The target was the 16 kDa phloem protein 1 from Brassicaceae: MAVGILEVSLISGKGLKRSDFLGKIDPYVEIQYKGQTRKSSVAKEDGGRNPTWNDKLKWRAEFPGSGADYKLIVKVMDHDTFSSDDFIGEATVHVKELLEMGVEKGTAELRPTKYNIVDSDLSFVGELLIGVSYSLLQDRGMDGEQFGGWKHSQVD

The starting binder was a nanobody, numbered sequentially along its chain: QVQLVESGGGLVQAGGSLRLSCAASGLTFSDYANGWFRQAPGKEREFVAAILPSGNTYYADSVKGRFTISRDNSKNTQYLQMNSLKPEDTAVYYCAAVDESGSGYGGRYAYWGQGTQVTVSS

This is the structural model for those sequences.
């Protein structure tokens, strides 16, 4: 078992929309990896359809980890101050090969790539530009086990 | 090369049940947004059900409570269990896999099966 840092660079979105909704959206992204969720900032520019976040989100990643599922579930949400936030769409980023290479070579990355966002009826509702990197921790000590806290998440 | 192969269609009496299967080669279903669509003669193709990589499922209002989409990752196969069938469910049913991975321009990249006929007699 190896331990490292999985870092997502959430750069931007393009063409985001809520199905059958023409008003402004305030998009942010929730990313889940193995049951742990991180949130981006909320974007408000240009009605929110073409946001720029430039956020970095981090997880402690074990490889082999629990279970066989090594994917980032990326949900785009529309923030509402006074009611429940609305789902815009979902994308998936597969990281198993990245982790395999990162453990073998100490680091690995997926360069920023466009990912399609799908709604509940499989319609495309925009795209995200996302990069991913992995850095193996040099010491297998216990000091990285609390990366879920604010001190270790390093969200920019 | 991606190939989606449907099976399980046929003729059934109203109130009956069918289970459609869609086996994939050349892709892994759990990595895609998957679903079923149907097209009756003279009508536009319509959405029936979806299962996303998150595992969340969604249904058209006309089938909600009667149809269940599922996926068996060990067999790389998705299923549509259709219960309480009605004559208006008569259509060709297509399975689909939607490619969310880095294709560049956000175009619609979907793989389709060739379809399987479901006929519900009154």
């Amino acid at each position: 078992m190896a331990v490292g840092i999985l870092e997502v660079s959430l750069i931007s979105g393009k063409g985001l929309k809520r199905s059958d909704f023409l008003g402004k959206i305030d998009p942010y992204v929730e990313i889940q990896y193995k049951g742990q969720t991180r949130k981006s900032s909320v974007a408000k520019e240009d009605g929110g359809r073409n946001p720029t976040w430039n956020d970095k989100l981090k997880w402690r990643a074990e490889f082999p980890g629990s279970g066989a599922d090594y994917k980032l579930i990326v949900k785009v949400m529309d923030h509402d101050t006074f009611s429940s936030d609305d789902f815009i769409g979902e994308a998936t980023v597969h990281v198993k090969e990245l982790l395999e290479m990162g453990v073998e070579k100490g680091t690995a990355e997926l360069r920023p790539t466009k990912y399609n966002i799908v709604d509940s009826d499989l319609s495309f509702v925009g795209e995200l530009l996302i990069g991913v990197s992995y850095s193996l921790l040099q010491d297998r000590g216990m000091d990285g086990e609390q990366f879920g806290g604010w001190k270790h998440s390093q969200v920019d | 090369q991606v190939q989606l192969v449907e099976s399980g269609g046929g003729l059934v009496q109203a109130g009956g049940s069918l289970r459609l299967s869609c086996a994939a080669s050349g892709l892994t279903f759990s990595d895609y947004a998957n679903g079923w669509f149907r097209q009756a003669p003279g009508k536009e193709r319509e959405f029936v059900a979806a299962i996303l990589p998150s595992g969340n499922t969604y249904y058209a209002d006309s089938v909600k409570g009667r149809f269940t989409i599922s996926r068996d990752n060990s067999k790389n196969t998705q299923y549509l269990q259709m219960n309480s069938l009605k004559p208006e469910d008569t259509a060709v049913y297509y399975c689909a896999a939607v490619d969310e991975s880095g294709s560049g321009y956000g175009g619609r990249y979907a793989y389709w099966g060739q379809g399987t006929q479901v006929t519900v007699s009154s």

Every structure and every change in binding described here was predicted rather than measured.

We began with P53D/E100L/G104D on the binder. Pro53, in CDR2, rested on the target's Thr92. In CDR3, Gly104 had no steady partner, while Glu100 lay against the target's Ala91 and Val118 and hydrogen-bonded to Thr92 and Asn116. The binder ended up with worse predicted binding. Asp53 hydrogen-bonded to the target's Thr92 and Asp104 reached Thr113, but Leu100 kept only Val118 and a backbone bond to Thr92. Losing the polar side chain at 100 may have outweighed the gains.

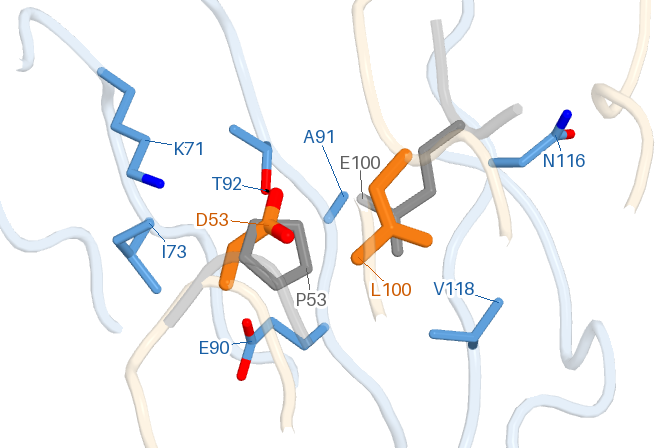
E100L and P53D near the target's Thr92 and Val118, with old side chains gray, new ones orange and target residues blue. Each close-up shows one of several predicted models, with close polar atoms joined by dashes; the text follows the consensus of the predictions, so the two can differ.

The starting nanobody therefore remained our working design. In G35A/G102F/G104S, Gly35 of CDR1 had grazed the target's Leu122, Gly102 had brushed Lys114 and Tyr115, and Gly104 had been free. Under this mutant, the modelled interaction was strongly disfavoured. No reliable pose emerged, perhaps because one of these glycines left little room for a side chain.

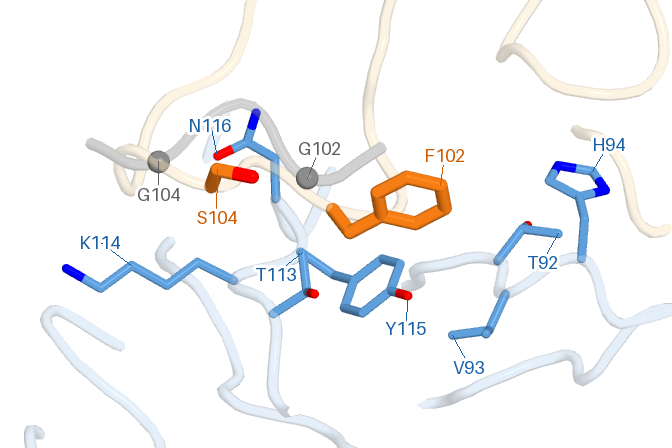
G102F and G104S, laid onto the earlier pose, near the target's Lys114, Tyr115 and Asn116.

Next came F29L/D99S/S101G. Phe29 had no lasting target contact, Ser101 skimmed the target's Lys114 through Asn116, and Asp99 skimmed Phe124. Here the mutations kept predicted binding steady, and we left them behind. All three positions stayed peripheral, although the binder's Arg108 gained contact with the target's Asn116.

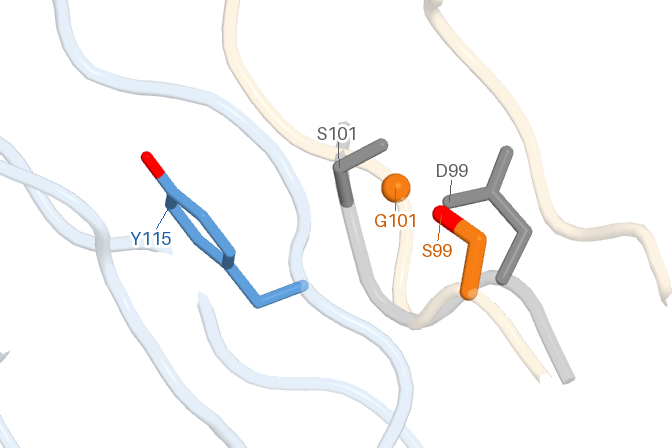
S101G and D99S with the target's Tyr115.

D31Q/R108V replaced Asp31 of CDR1, which touched the target's His94 and bonded to it through the backbone, and Arg108 of CDR3, which leaned on Phe124. In silico, affinity declined relative to the working design. Gln31 still touched the target's His94 but without the bond, and valine seemed too short to reach Phe124.

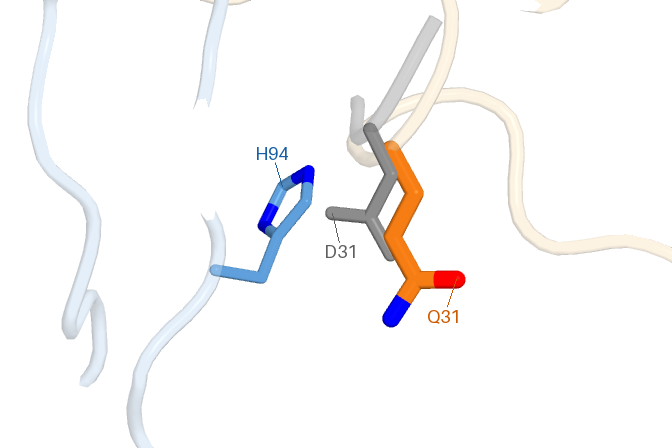
D31Q beside the target's His94.

In G35L/L52V, Gly35 had lain just within reach of the target's Leu122, and Leu52 of CDR2 had rested on Glu90. Binding-wise, the mutant was predicted to be severely impaired. It had no dependable pose. Crowding at 35 or lost reach at 52 could have been responsible.

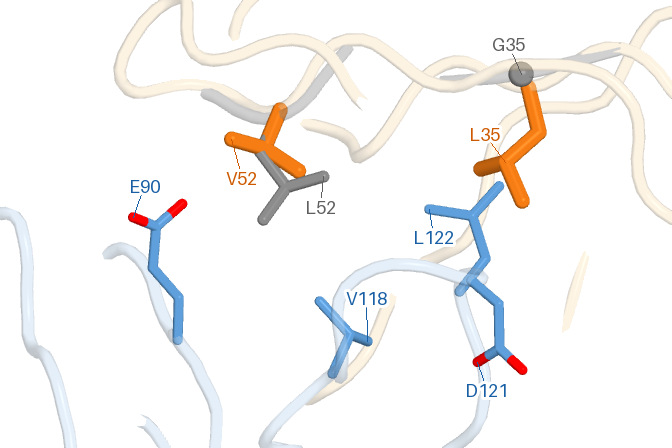
L52V and G35L, laid onto the earlier pose, near the target's Glu90 and Leu122.

N56V changed a CDR2 asparagine that only grazed the target's Lys75. The binder ended up with far worse predicted binding. The complex could not be placed with confidence, which so faint an original contact did not explain.

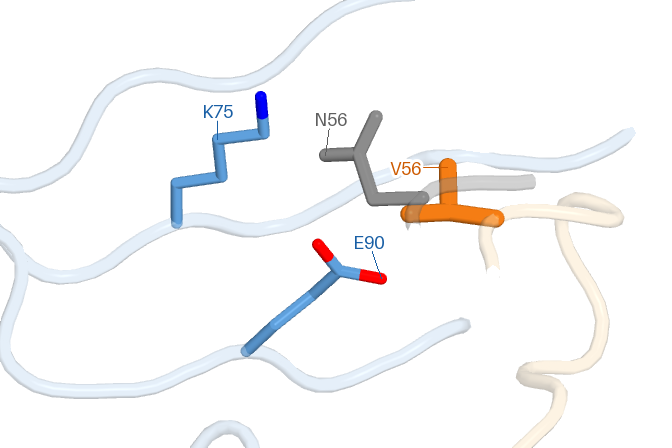
N56V near the target's Lys75 and Glu90.

N34W/Y58D altered Asn34, marginally in touch with the target's Leu122, and Tyr58 of CDR2, which lay on Ser120. The modelled interaction was heavily disfavoured. No convincing pose remained. Tryptophan may have been too bulky, or Asp58 may have been repelled by the target's Asp121.

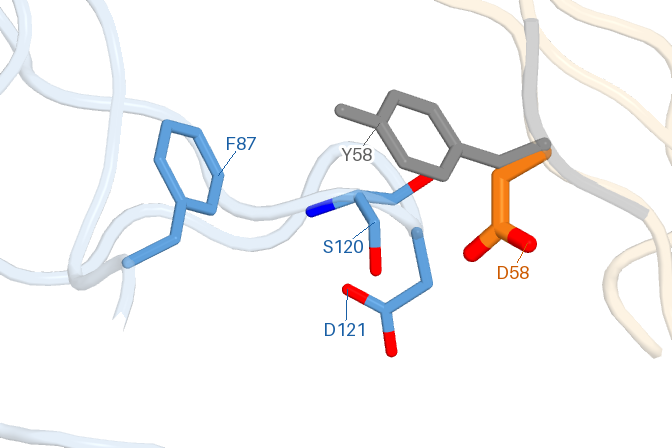
Y58D, laid onto the earlier pose, near the target's Ser120 and Asp121.

S103T added a methyl group to a CDR3 serine that brushed the target's Lys114 and Asn116. Here computed binding held steady, and the mutation was not kept. Thr103 found no regular partner, suggesting that the serine's contacts had contributed little.

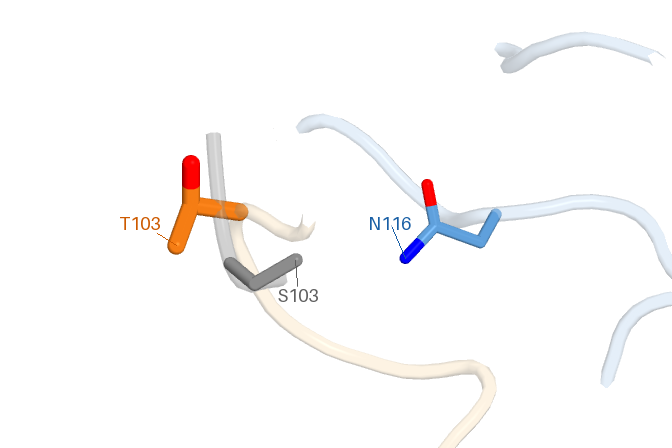
S103T near the target's Asn116.

D31Q/G104D revisited Asp31, with its hold on the target's His94, and the unengaged Gly104. In silico, affinity fell below that of the working design. Gln31 preserved both the contact and the backbone bond, and Asp104 touched nothing consistently, so the contacts left the decline unexplained.

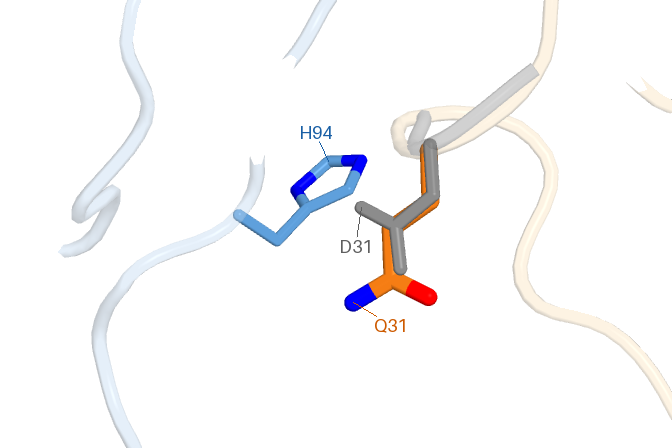
D31Q with the target's His94.

N56Y put an aromatic ring where asparagine had skimmed the target's Lys75. Binding-wise, the prediction was greatly impaired. Tyr56 made no steady contact, and the binder's Glu100 lost its backbone bond to the target's Asn116, hinting at a disturbance beyond CDR2.

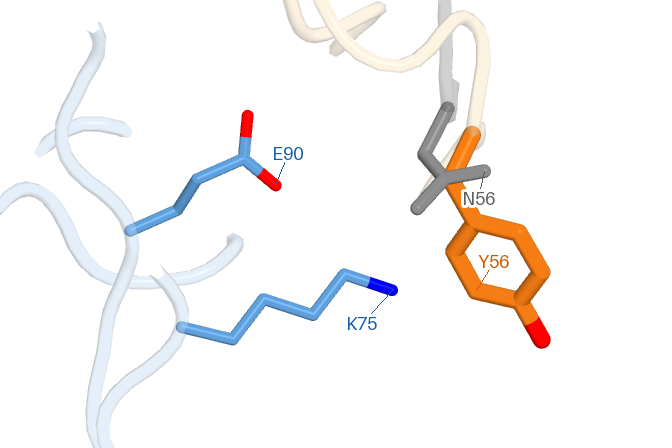
N56Y near the target's Lys75 and Glu90.

L52F/N56V/G102S combined changes at Leu52, resting on the target's Glu90, Asn56, grazing Lys75, and Gly102, grazing Lys114 and Tyr115. The binder ended up with better predicted binding, and this mutant became the working design. Phe52 spread across the target's Glu90, Val118, Ser120 and Leu122. Val56 had no steady partner, Ser102 brushed the target's Asn116, and the binder's Ser54 lost its bond to Glu90. The ring's wider coverage was the likeliest benefit, though it was not tested alone. Val56, so costly by itself, was tolerated in this company.

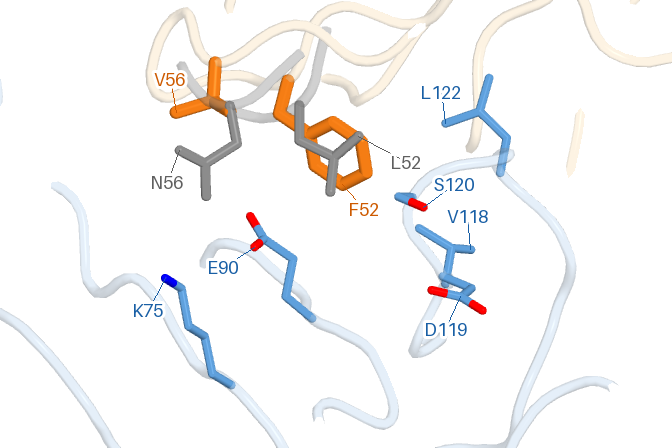
L52F and N56V with the target's Lys75, Glu90, Val118 and Leu122.

On that background, E100T shortened a glutamate that touched the target's Ala91 and bonded to the backbones of Thr92 and Asn116. Under this mutant, the modelled interaction was strongly favoured, and we carried it forward. Thr100 nestled against the target's Ala91 and Val118 and bonded to Thr92 through both backbone and side chain. Elsewhere, Phe52 reached the target's Phe87. Asp31 traded its bond to the target's His94 for a salt bridge with Lys71, while nearing the like-charged Asp69. Threonine probably suited this strand because it offered a methyl for packing and a hydroxyl that leucine lacked, without glutamate's charge near the target's Glu90.

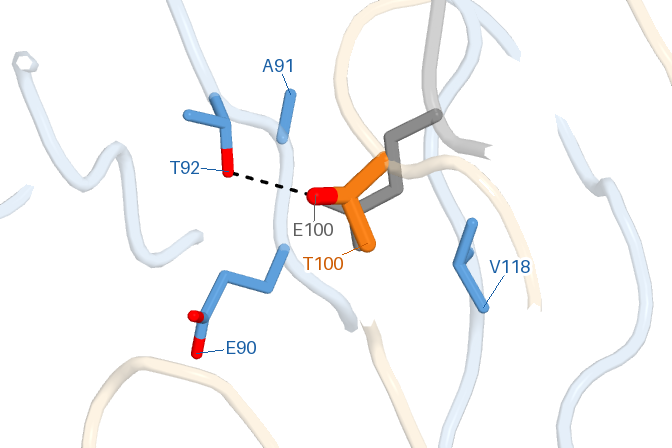
E100T, with the old binder laid onto the new pose, beside the target's Ala91, Thr92 and Val118.

G104F/Y109F changed Gly104, whose backbone now bonded to the target's Asn116, and Tyr109, at the fringe of Phe124. Here predicted binding stayed level, so the working design stood. Phe104 lay on the target's Lys114 and bonded to its backbone, Phe109 stayed marginal, and the binder's Arg108 lost a bond to Asn116. Gains and losses apparently cancelled.

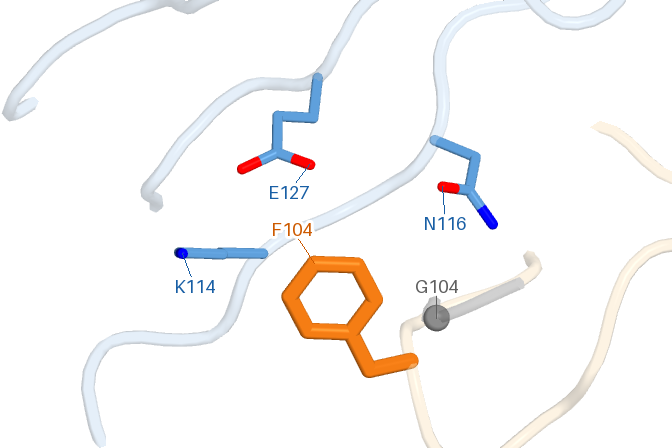
G104F near the target's Lys114 and Asn116.

D31E/F52I/S103L replaced Asp31, paired with the target's Lys71, Phe52, spanning the patch from Phe87 to Leu122, and Ser103, lying on Tyr115. In silico, affinity dropped far below that of the working design. No trustworthy pose was found. Isoleucine probably could not cover the ring's footprint, though the other mutations may have contributed.

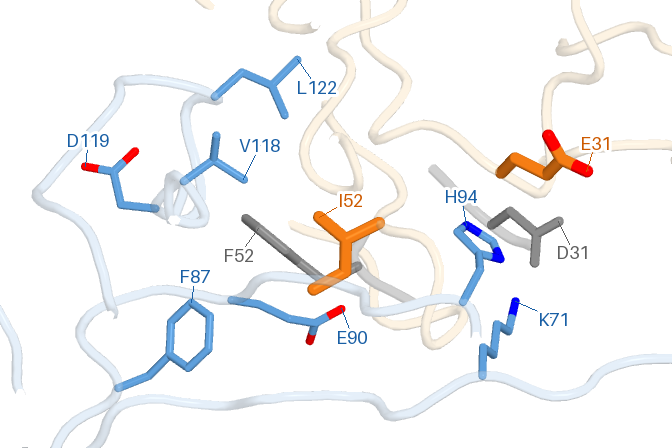
F52I and D31E among the target's Lys71, Phe87, Glu90 and Leu122.

In S54I/G104N, Ser54 had been holding the target's Glu90 by backbone and side chain, and Gly104 had been bonded to Asn116. Binding-wise, the mutant was predicted to be badly impaired. Both positions lost their bonds, Ile54 merely grazed the target's Gln32, and the binder's Val56 left Phe87. Replacing a hydroxyl with hydrocarbon beside a carboxylate was a plausible cause.

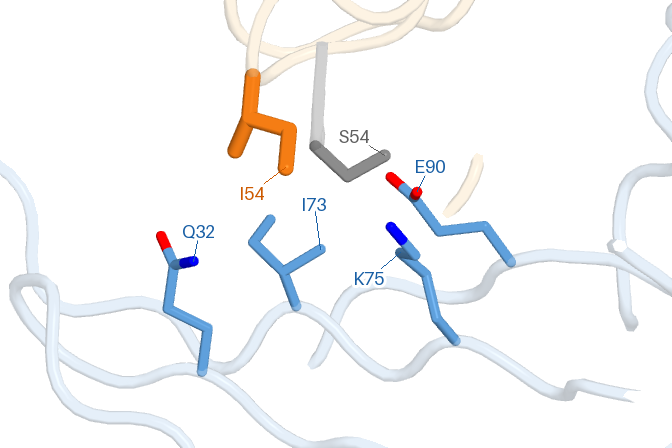
S54I near the target's Gln32 and Glu90.

P53I/Y58N altered Pro53, by now against the target's Ile73, and Tyr58, still on Ser120. The binder ended up with better predicted binding, giving us a new working design. Ile53 kept the Ile73 contact and added a backbone bond to the target's Glu90, plausibly through the amide hydrogen that proline lacks. Asn58 bonded to the target's Asp121 and the backbone of Ser120. Together these seemed to outweigh lost contacts with the target's His94 and Asn116.

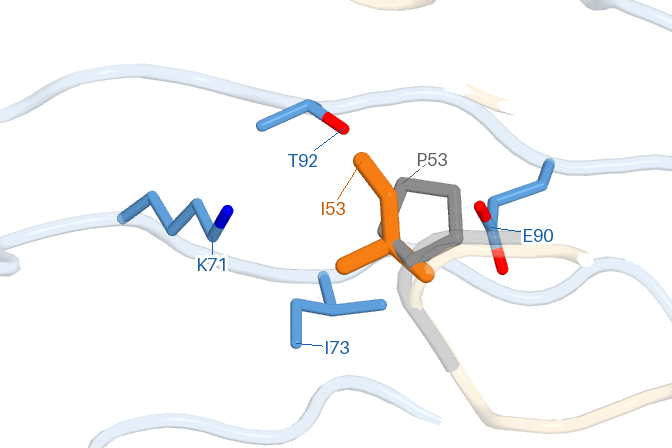
P53I with the target's Ile73 and Glu90.

A33K/V98S/D99F changed Val98 of CDR3, nestled against the target's Val118, Leu122 and Phe124, along with Ala33 and Asp99, which only skirted that patch. The modelled interaction was sharply disfavoured. No credible pose survived, perhaps because serine and lysine brought polarity to a hydrophobic surface.

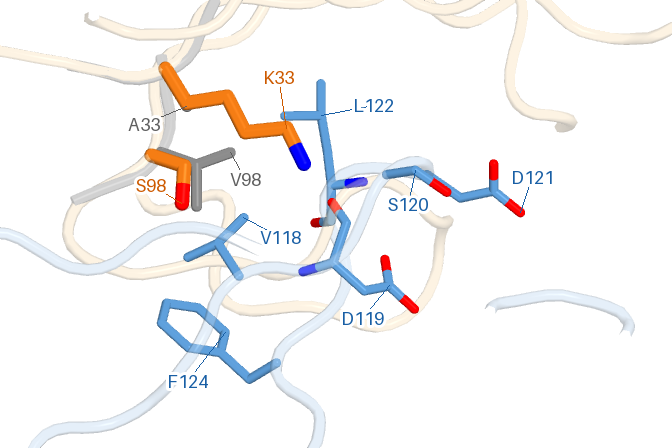
V98S and A33K, laid onto the earlier pose, near the target's Val118, Leu122 and Phe124.

The best design carried L52F/P53I/N56V/Y58N/E100T/G102S, with a confidently modelled interface and far better predicted binding than the start: QVQLVESGGGLVQAGGSLRLSCAASGLTFSDYANGWFRQAPGKEREFVAAIFISGVTNYADSVKGRFTISRDNSKNTQYLQMNSLKPEDTAVYYCAAVDTSSSGYGGRYAYWGQGTQVTVSS

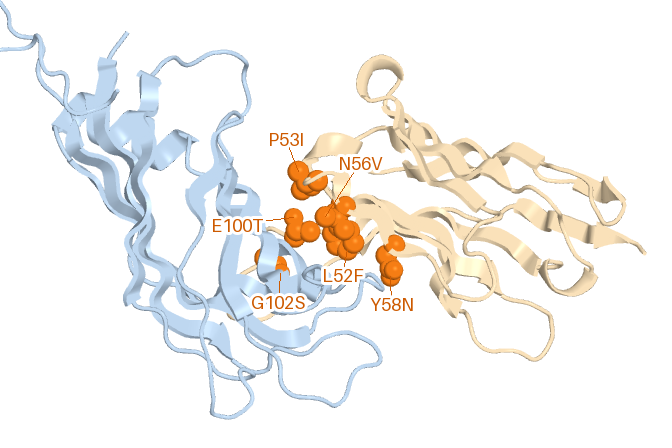
The final complex, with the target pale blue, the binder pale orange and side chains that differ from the start as orange spheres.

So what did this target want? The predictions favoured covering its Val118, Leu122 and Phe124 with hydrophobic side chains: an aromatic ring at binder position 52, valine at 98, and the framework's Phe37, Phe47 and Ala50. Around that core they favoured compact polar groups, most clearly threonine at 100 against the target's Thr92. With less certainty, they supported Ser54 and the backbone of Ile53 facing the target's Glu90, Asn58 facing Ser120 and Asp121, and Asp31 facing Lys71.

Mutants that enlarged binder positions 33 to 35, shrank 52, made 98 polar or made 54 hydrophobic all fared badly in the predictions, though always alongside other mutations. Position 56 was best not changed on its own, and extra contacts at 104 brought no evident predicted gain.